Antibody variants against bacterial 3-dehydroquinate dehydratase

An arginine near the end of a helix marked this site on bacterial 3-dehydroquinate dehydratase, with a second arginine beside it and hydrophobic side chains nearby. All structures and outcomes here came from a structural model and are plausible predictions, untested by experiment.

Target sequence: MEEIHDALRGAAVPLGLDLAFFQSNHEGALIDRLHARDFDVAIVNAGGLTHTSIALRDALSAVQRPFIEVHLSDPARREPFRHVNYLADIALESIVGQGPRGYELALESIARRFGETHG

Starting antibody Fv: VH: EVQLVQSGAEVKKPGASVKVSCKASGYTFTKDFIHWVRQAPGQGLEWIGGIIPKFNYTKYRQKFQGRVTMTADTSTSTVYMELSSLRSEDTAVYYCARDNPFTTESYTENFGGVWGQGTLVTVSS VL: DVQVTQSPSSLSASVGDRVTITCRSSQSLQFGFGTTHLSWYLHKPGKAPQLLIYEVSNRASGVPDRFSGSGSGTDFTLTISSLQPEDFATYYCMQDYVRPWTFGQGTKVEIK

Backbone model:
């Protein structure tokens, strides 16, 4: 995980992107982090909460910041209860089934749309 | 079907402003990044900037910063590009173009699959 | 700004000819471990630009097999294996790796 974070930072800094990382198993902690509103755009891997949490959905809608949803595996090829997705319709993009590369693809999309050389 | 339809040609005097519209149909307009690109006579293509309508989020090429404003009206699925303090070198065809989000496990082309038809802006004294 | 420079500026060719256009960027267009952000467009007067190739070598939807892209690092090539009458146009490479997004100066392909 630390190697992925370092790689993402290395790719982001030349493009004027300042990355912050947050991870929690607790729904309320994720919601509190979003409510801080100290980010311009987010990459969100909500795991199982994608399929269960209206509260997380409401928090993401309320902060009115664009986000890209990431799933390391394809939920459509898994258990039927993972076929309900509370985040995809409000996400800017959804990146599915790419493993850890999904984070790099999300950052690449953000860099193209929100990043620029220092100027 | 996904389409971008632009407003008609404009003739302007130096120092005036022009506002070009780009109306989207056939998709949920608000998630896309809409870009503007121009081509002056005898010149290549030049990126001007873009907007994400849902968030009214804009980015402009530095040379246009201060002269260009991009806005969106999500109720009419229309984006606008306004260029002020026009000069003769701003004579060009102006295009809007769609930058799609990813929506599946496979990746497709993001930018450049859908363009407006172009709007000729002529700046002459 | 990242510059992309095309060669040649123009060329004359006959229907059936193989045509090669090159594009060189001022820096690598590969994002980390990701894709390389180089595209090719066809442009005719009075028409919108048409995407031909994205991410170096992927043909856009509806683009004939005679168009192919290749390259790596900073050097890229568009090849038209057998020119058709509708292929006489100006071709542009473009980088969308970092803003401002920039196009090459264009290569005009004219009928001989």

Numbering runs sequentially along each chain. Each step was compared with the parent sequence, the best design up to that point.

The first step swapped T to R at heavy-chain position 104 in CDR-H3, where threonine had only grazed target V96. Predicted binding hardly changed, and the parent sequence stayed. Arginine lay against target S94 with a backbone hydrogen bond, a gain perhaps offset by lost contacts with target E93 and R113.

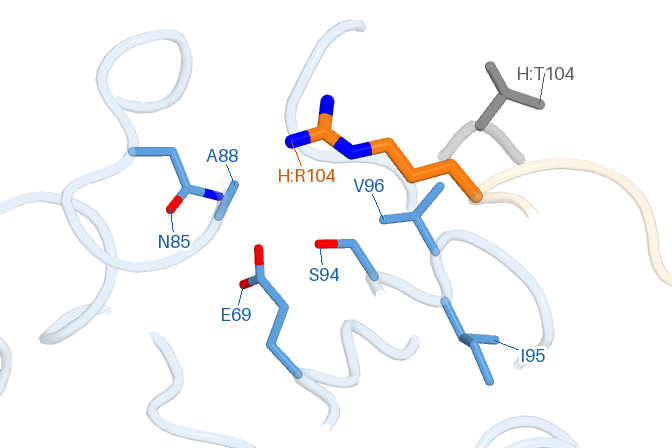
Heavy-chain T (gray) to R (orange) at position 104, with target residues including S94 and V96 in blue. Here and below, any dashes link polar atoms that lie close in one sampled model; the text counts only contacts that most of the models share.

Next came Y to N at heavy-chain position 107, a CDR-H3 residue with no lasting target contact. The calculation was indifferent, so tyrosine remained. Asparagine found no partner either, suggesting that this position contributed little.

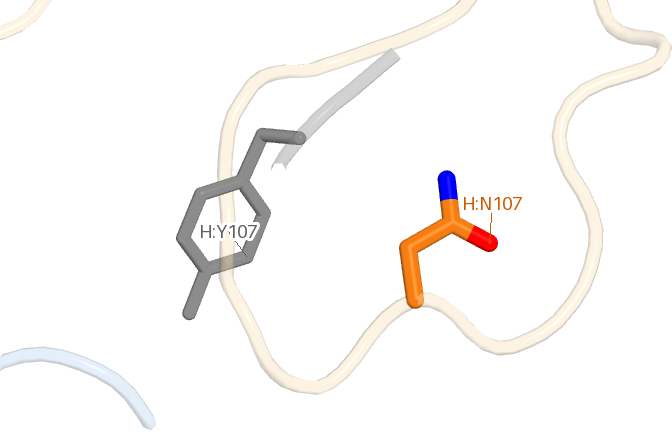
Heavy-chain Y to N at position 107, with the old binder overlaid on the new pose.

In CDR-L1, F to T at light-chain position 33 replaced a residue that rested on target E104 and hydrogen-bonded through its backbone to target R101. The swap was predicted to boost binding and was kept. Threonine made no stable contact, and some contacts elsewhere disappeared, so the interface did not explain the gain.

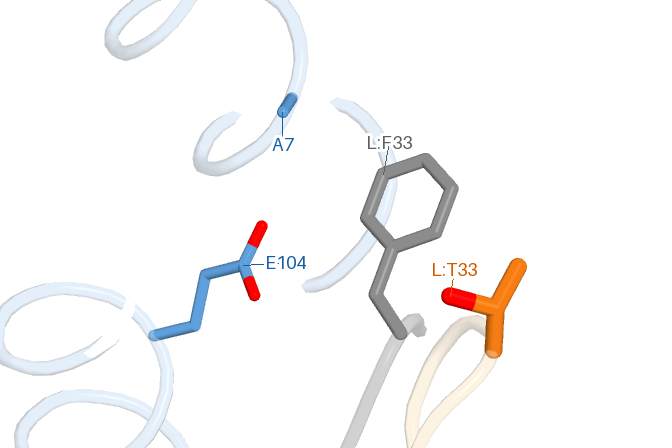
Light-chain F to T at position 33, near target A7 and E104.

The following step combined F to P at heavy-chain position 55 in CDR-H2 with Y to F at light-chain position 97 in CDR-L3. The old phenylalanine had touched target R65 and P66, and the tyrosine target L15. The calculation strongly disfavored the pair, which was dropped. No reliable pose emerged. Proline may have distorted its loop, but neither swap was tested alone.

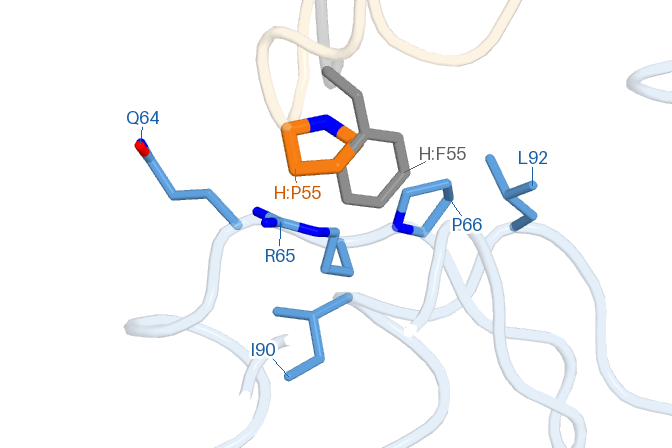
Heavy-chain F to P at position 55, near target R65, P66 and L92.

Y to R at light-chain position 97 then changed only the residue lying on target L15. This was predicted to diminish binding sharply, and tyrosine stayed. The antibody could not be placed with confidence, but a charged group probably made a poor neighbor for leucine.

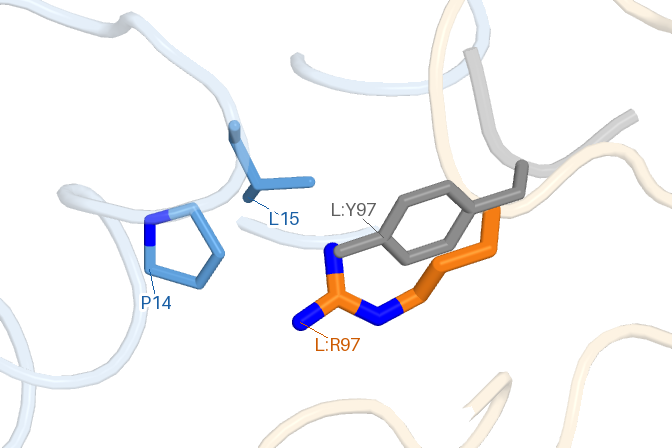
Light-chain Y to R at position 97, near target P14 and L15.

Back in CDR-H3, F to I at heavy-chain position 102 removed a ring that touched target I95 and L105 while its backbone bonded to target E93. The swap was disfavored by the calculation and set aside. Of those partners isoleucine kept only I95, perhaps because a shorter, branched side chain could not span the same surface.

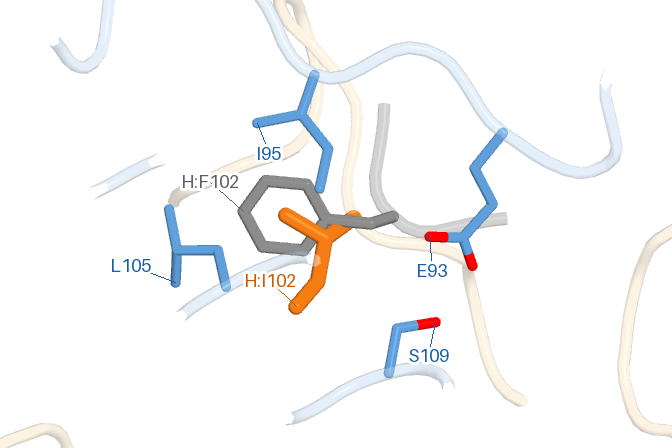
Heavy-chain F to I at position 102, near target E93, I95 and L105.

The neighboring residue, which had leaned on target E93, went from P to S at heavy-chain position 101. Binding was predicted to diminish greatly, so proline was retained. With no trustworthy pose to inspect, one possible reason was that proline's rigidity held CDR-H3 in shape.

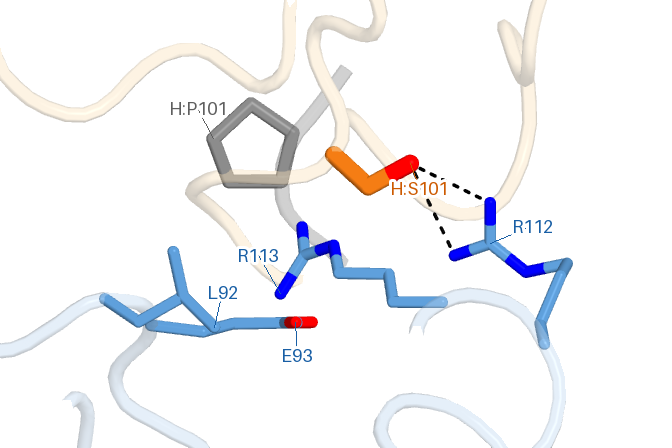
Heavy-chain P to S at position 101, near target E93, R112 and R113.

G to L at light-chain position 32 added a side chain where CDR-L1 had made no consistent contact. The calculation favored it, and it entered the parent sequence. Leucine settled against target A7, L8, A11 and E104, while light-chain T33 now reached target R101, E104 and L105. Covering this largely hydrophobic patch across two helices likely outweighed a lost hydrogen bond from light-chain T35 to target E108.

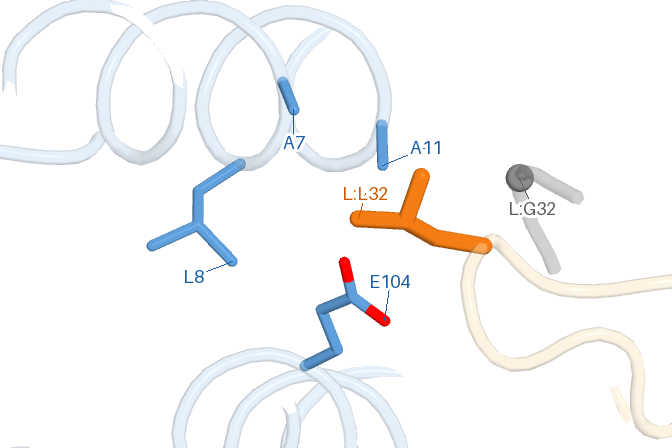
Light-chain G to L at position 32, near target A7, L8, A11 and E104.

Another step tried F to L at heavy-chain position 102, where phenylalanine now lay on target E93 and bonded to it through the backbone. Leucine was predicted to diminish binding and was not kept. It only brushed E93, and heavy-chain F33 lost touch with target L92 and F114. As with isoleucine, the smaller side chain may have filled the space less well.

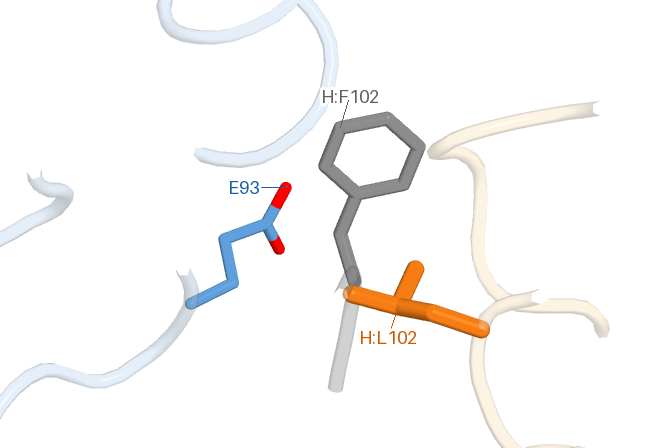
Heavy-chain F to L at position 102, near target E93, with the old binder overlaid on the new pose.

N to D at heavy-chain position 100 came together with W to D at light-chain position 101. The CDR-H3 asparagine had skimmed target R113, and the CDR-L3 tryptophan had covered target R112 and hydrogen-bonded to its backbone. The pair was heavily disfavored by the calculation and discarded. Neither aspartate held a contact, and heavy-chain D99 lost its salt bridge to target R113. Extra negative charge near the arginines apparently could not replace a fitted ring, though the two effects were not separated.

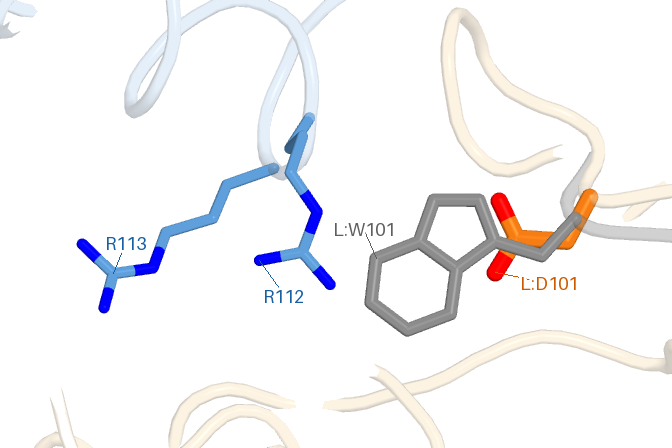
Light-chain W to D at position 101, near target R112 and R113.

Within CDR-L3, Y to L at light-chain position 97 accompanied R to L at light-chain position 99. Tyrosine had touched target L15, while arginine had run along target R113 to E116, hydrogen-bonding to G115 and forming a salt bridge with E116. Together they were predicted to boost binding, and both were carried forward. Light-chain L97 still met target L15, and light-chain L99 rested on target R113 with backbone bonds to target G115 and T117. Heavy-chain K59 took over the salt bridge. Compact nonpolar side chains may have suited this stretch, but neither swap could be credited alone.

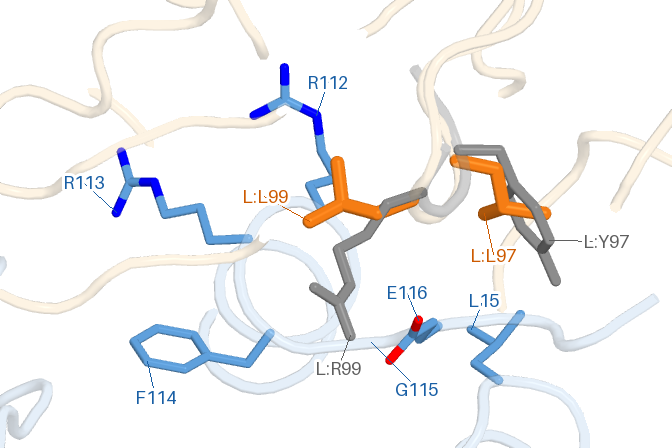
Light-chain Y to L at position 97 and R to L at position 99, near target L15 and R112 to E116.

The next step paired D to E at heavy-chain position 99 with N to Q at heavy-chain position 100. Aspartate had formed a salt bridge with target R113, and asparagine had just reached target R112. The calculation disfavored the longer pair, leaving the parent sequence unchanged. Glutamate bridged both arginines and the glutamine backbone bonded to R113, but CDR-L1 lost contacts with target A7, L8 and R101. The added length may have shifted the antibody off that patch.

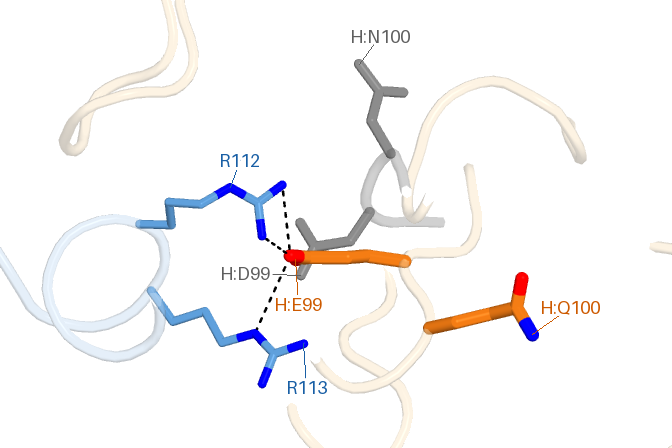
Heavy-chain D to E at position 99 and N to Q at position 100, near target R112 and R113.

T to F at light-chain position 33 restored the starting residue. By then threonine touched target E104, L105 and E108, with hydrogen bonds to target R101 and E108. The reversal was predicted to diminish binding, and threonine stayed. Phenylalanine held no contact, and light-chain L32 slipped off target L8. Both comparisons at this position suggested that a small polar residue fitted more easily than a ring.

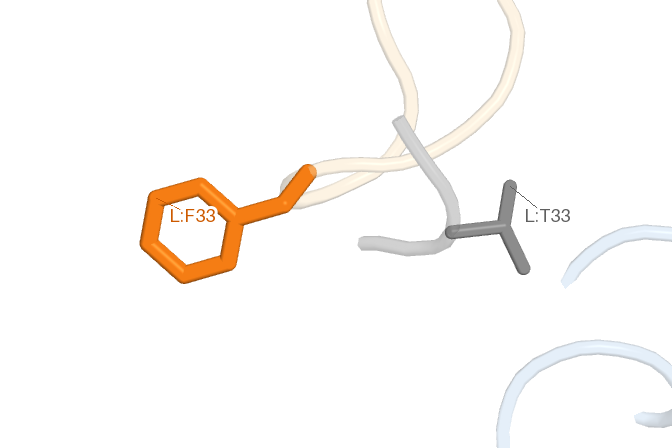
Light-chain T to F at position 33, with the old binder overlaid on the new pose.

Nearby, F to I at light-chain position 31 replaced a ring set among target A11, L15, L107 and E108. Disfavored by the calculation, the swap was left out. Isoleucine reached only L15 and E108, and light-chain L32 lost target A7 and L8. The broad ring probably helped seat the whole loop.

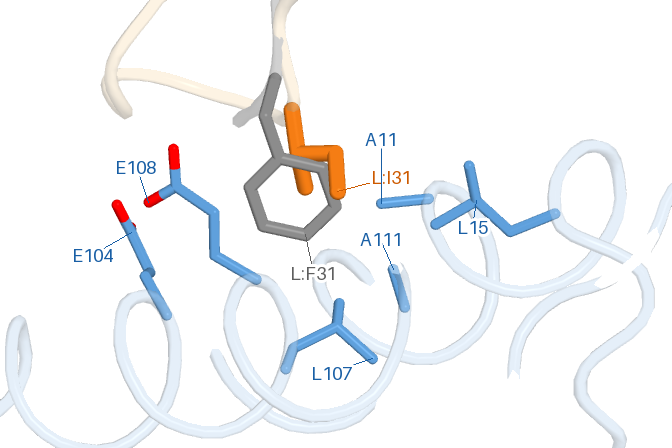
Light-chain F to I at position 31, near target A11, L15, L107 and E108.

F to L at light-chain position 31 replaced that same ring, alongside D to S at light-chain position 96, a CDR-L3 salt-bridge partner of target R112. This combination was predicted to diminish binding severely and was rejected. Leucine kept only target L15 and E108, serine scarcely reached target R112, and heavy-chain D99 lost its bridge to target R113. Lost charge pairing likely compounded the poorer packing, although neither swap was isolated.

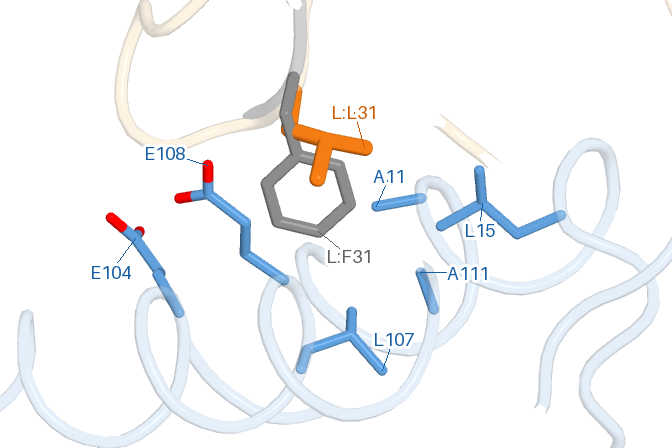
Light-chain F to L at position 31, near target A11, L15, L107 and E108.

F to Y at heavy-chain position 55 was combined with F to L at heavy-chain position 102. The former ring had touched target R65, P66 and L92, and the latter target R112. Predicted binding stayed about level, and the parent sequence stood. Tyrosine kept its partners and added a hydrogen bond to the backbone of target I90, while leucine met target E108 and R112. That bond may have offset the cost seen earlier for leucine, though the parent sequence had since changed.

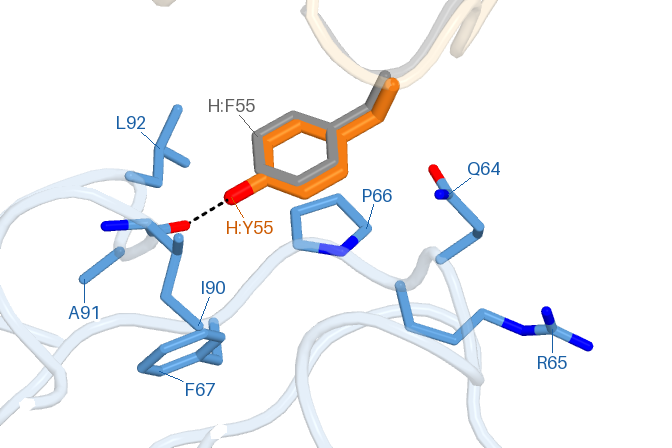
Heavy-chain F to Y at position 55, near target R65, P66, I90 and L92.

The best design carried light-chain L32, T33, L97 and L99 with an unchanged heavy chain. The calculation favored it far above the start and placed its interface confidently.

Final sequence: VH: EVQLVQSGAEVKKPGASVKVSCKASGYTFTKDFIHWVRQAPGQGLEWIGGIIPKFNYTKYRQKFQGRVTMTADTSTSTVYMELSSLRSEDTAVYYCARDNPFTTESYTENFGGVWGQGTLVTVSS VL: DVQVTQSPSSLSASVGDRVTITCRSSQSLQFLTGTTHLSWYLHKPGKAPQLLIYEVSNRASGVPDRFSGSGSGTDFTLTISSLQPEDFATYYCMQDLVLPWTFGQGTKVEIK

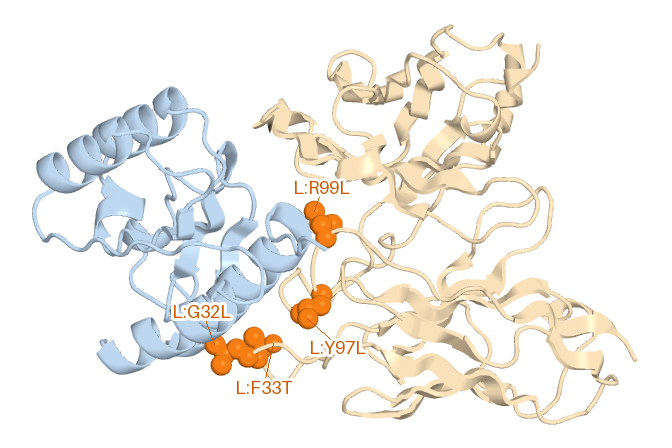
The final complex, with the target pale blue, the binder pale orange and side chains differing from the start as orange spheres.

Overall, the predictions favored aspartates at light-chain position 96 and heavy-chain position 99 facing target R112 and R113, with light-chain W101 retained. Against the target helices they favored an aromatic ring at light-chain position 31, leucine at 32 and a small polar residue at 33. Leucines at light-chain positions 97 and 99, as a pair, suited target L15 and the stretch from R113 onward. In the heavy chain, the predictions supported keeping proline at 101 and aromatic rings at 55 and 102. They argued against arginine beside target L15, aliphatic replacements for light-chain F31, and the combinations that put proline at heavy-chain position 55, lengthened heavy-chain residues 99 and 100, or added aspartates around the target's arginines.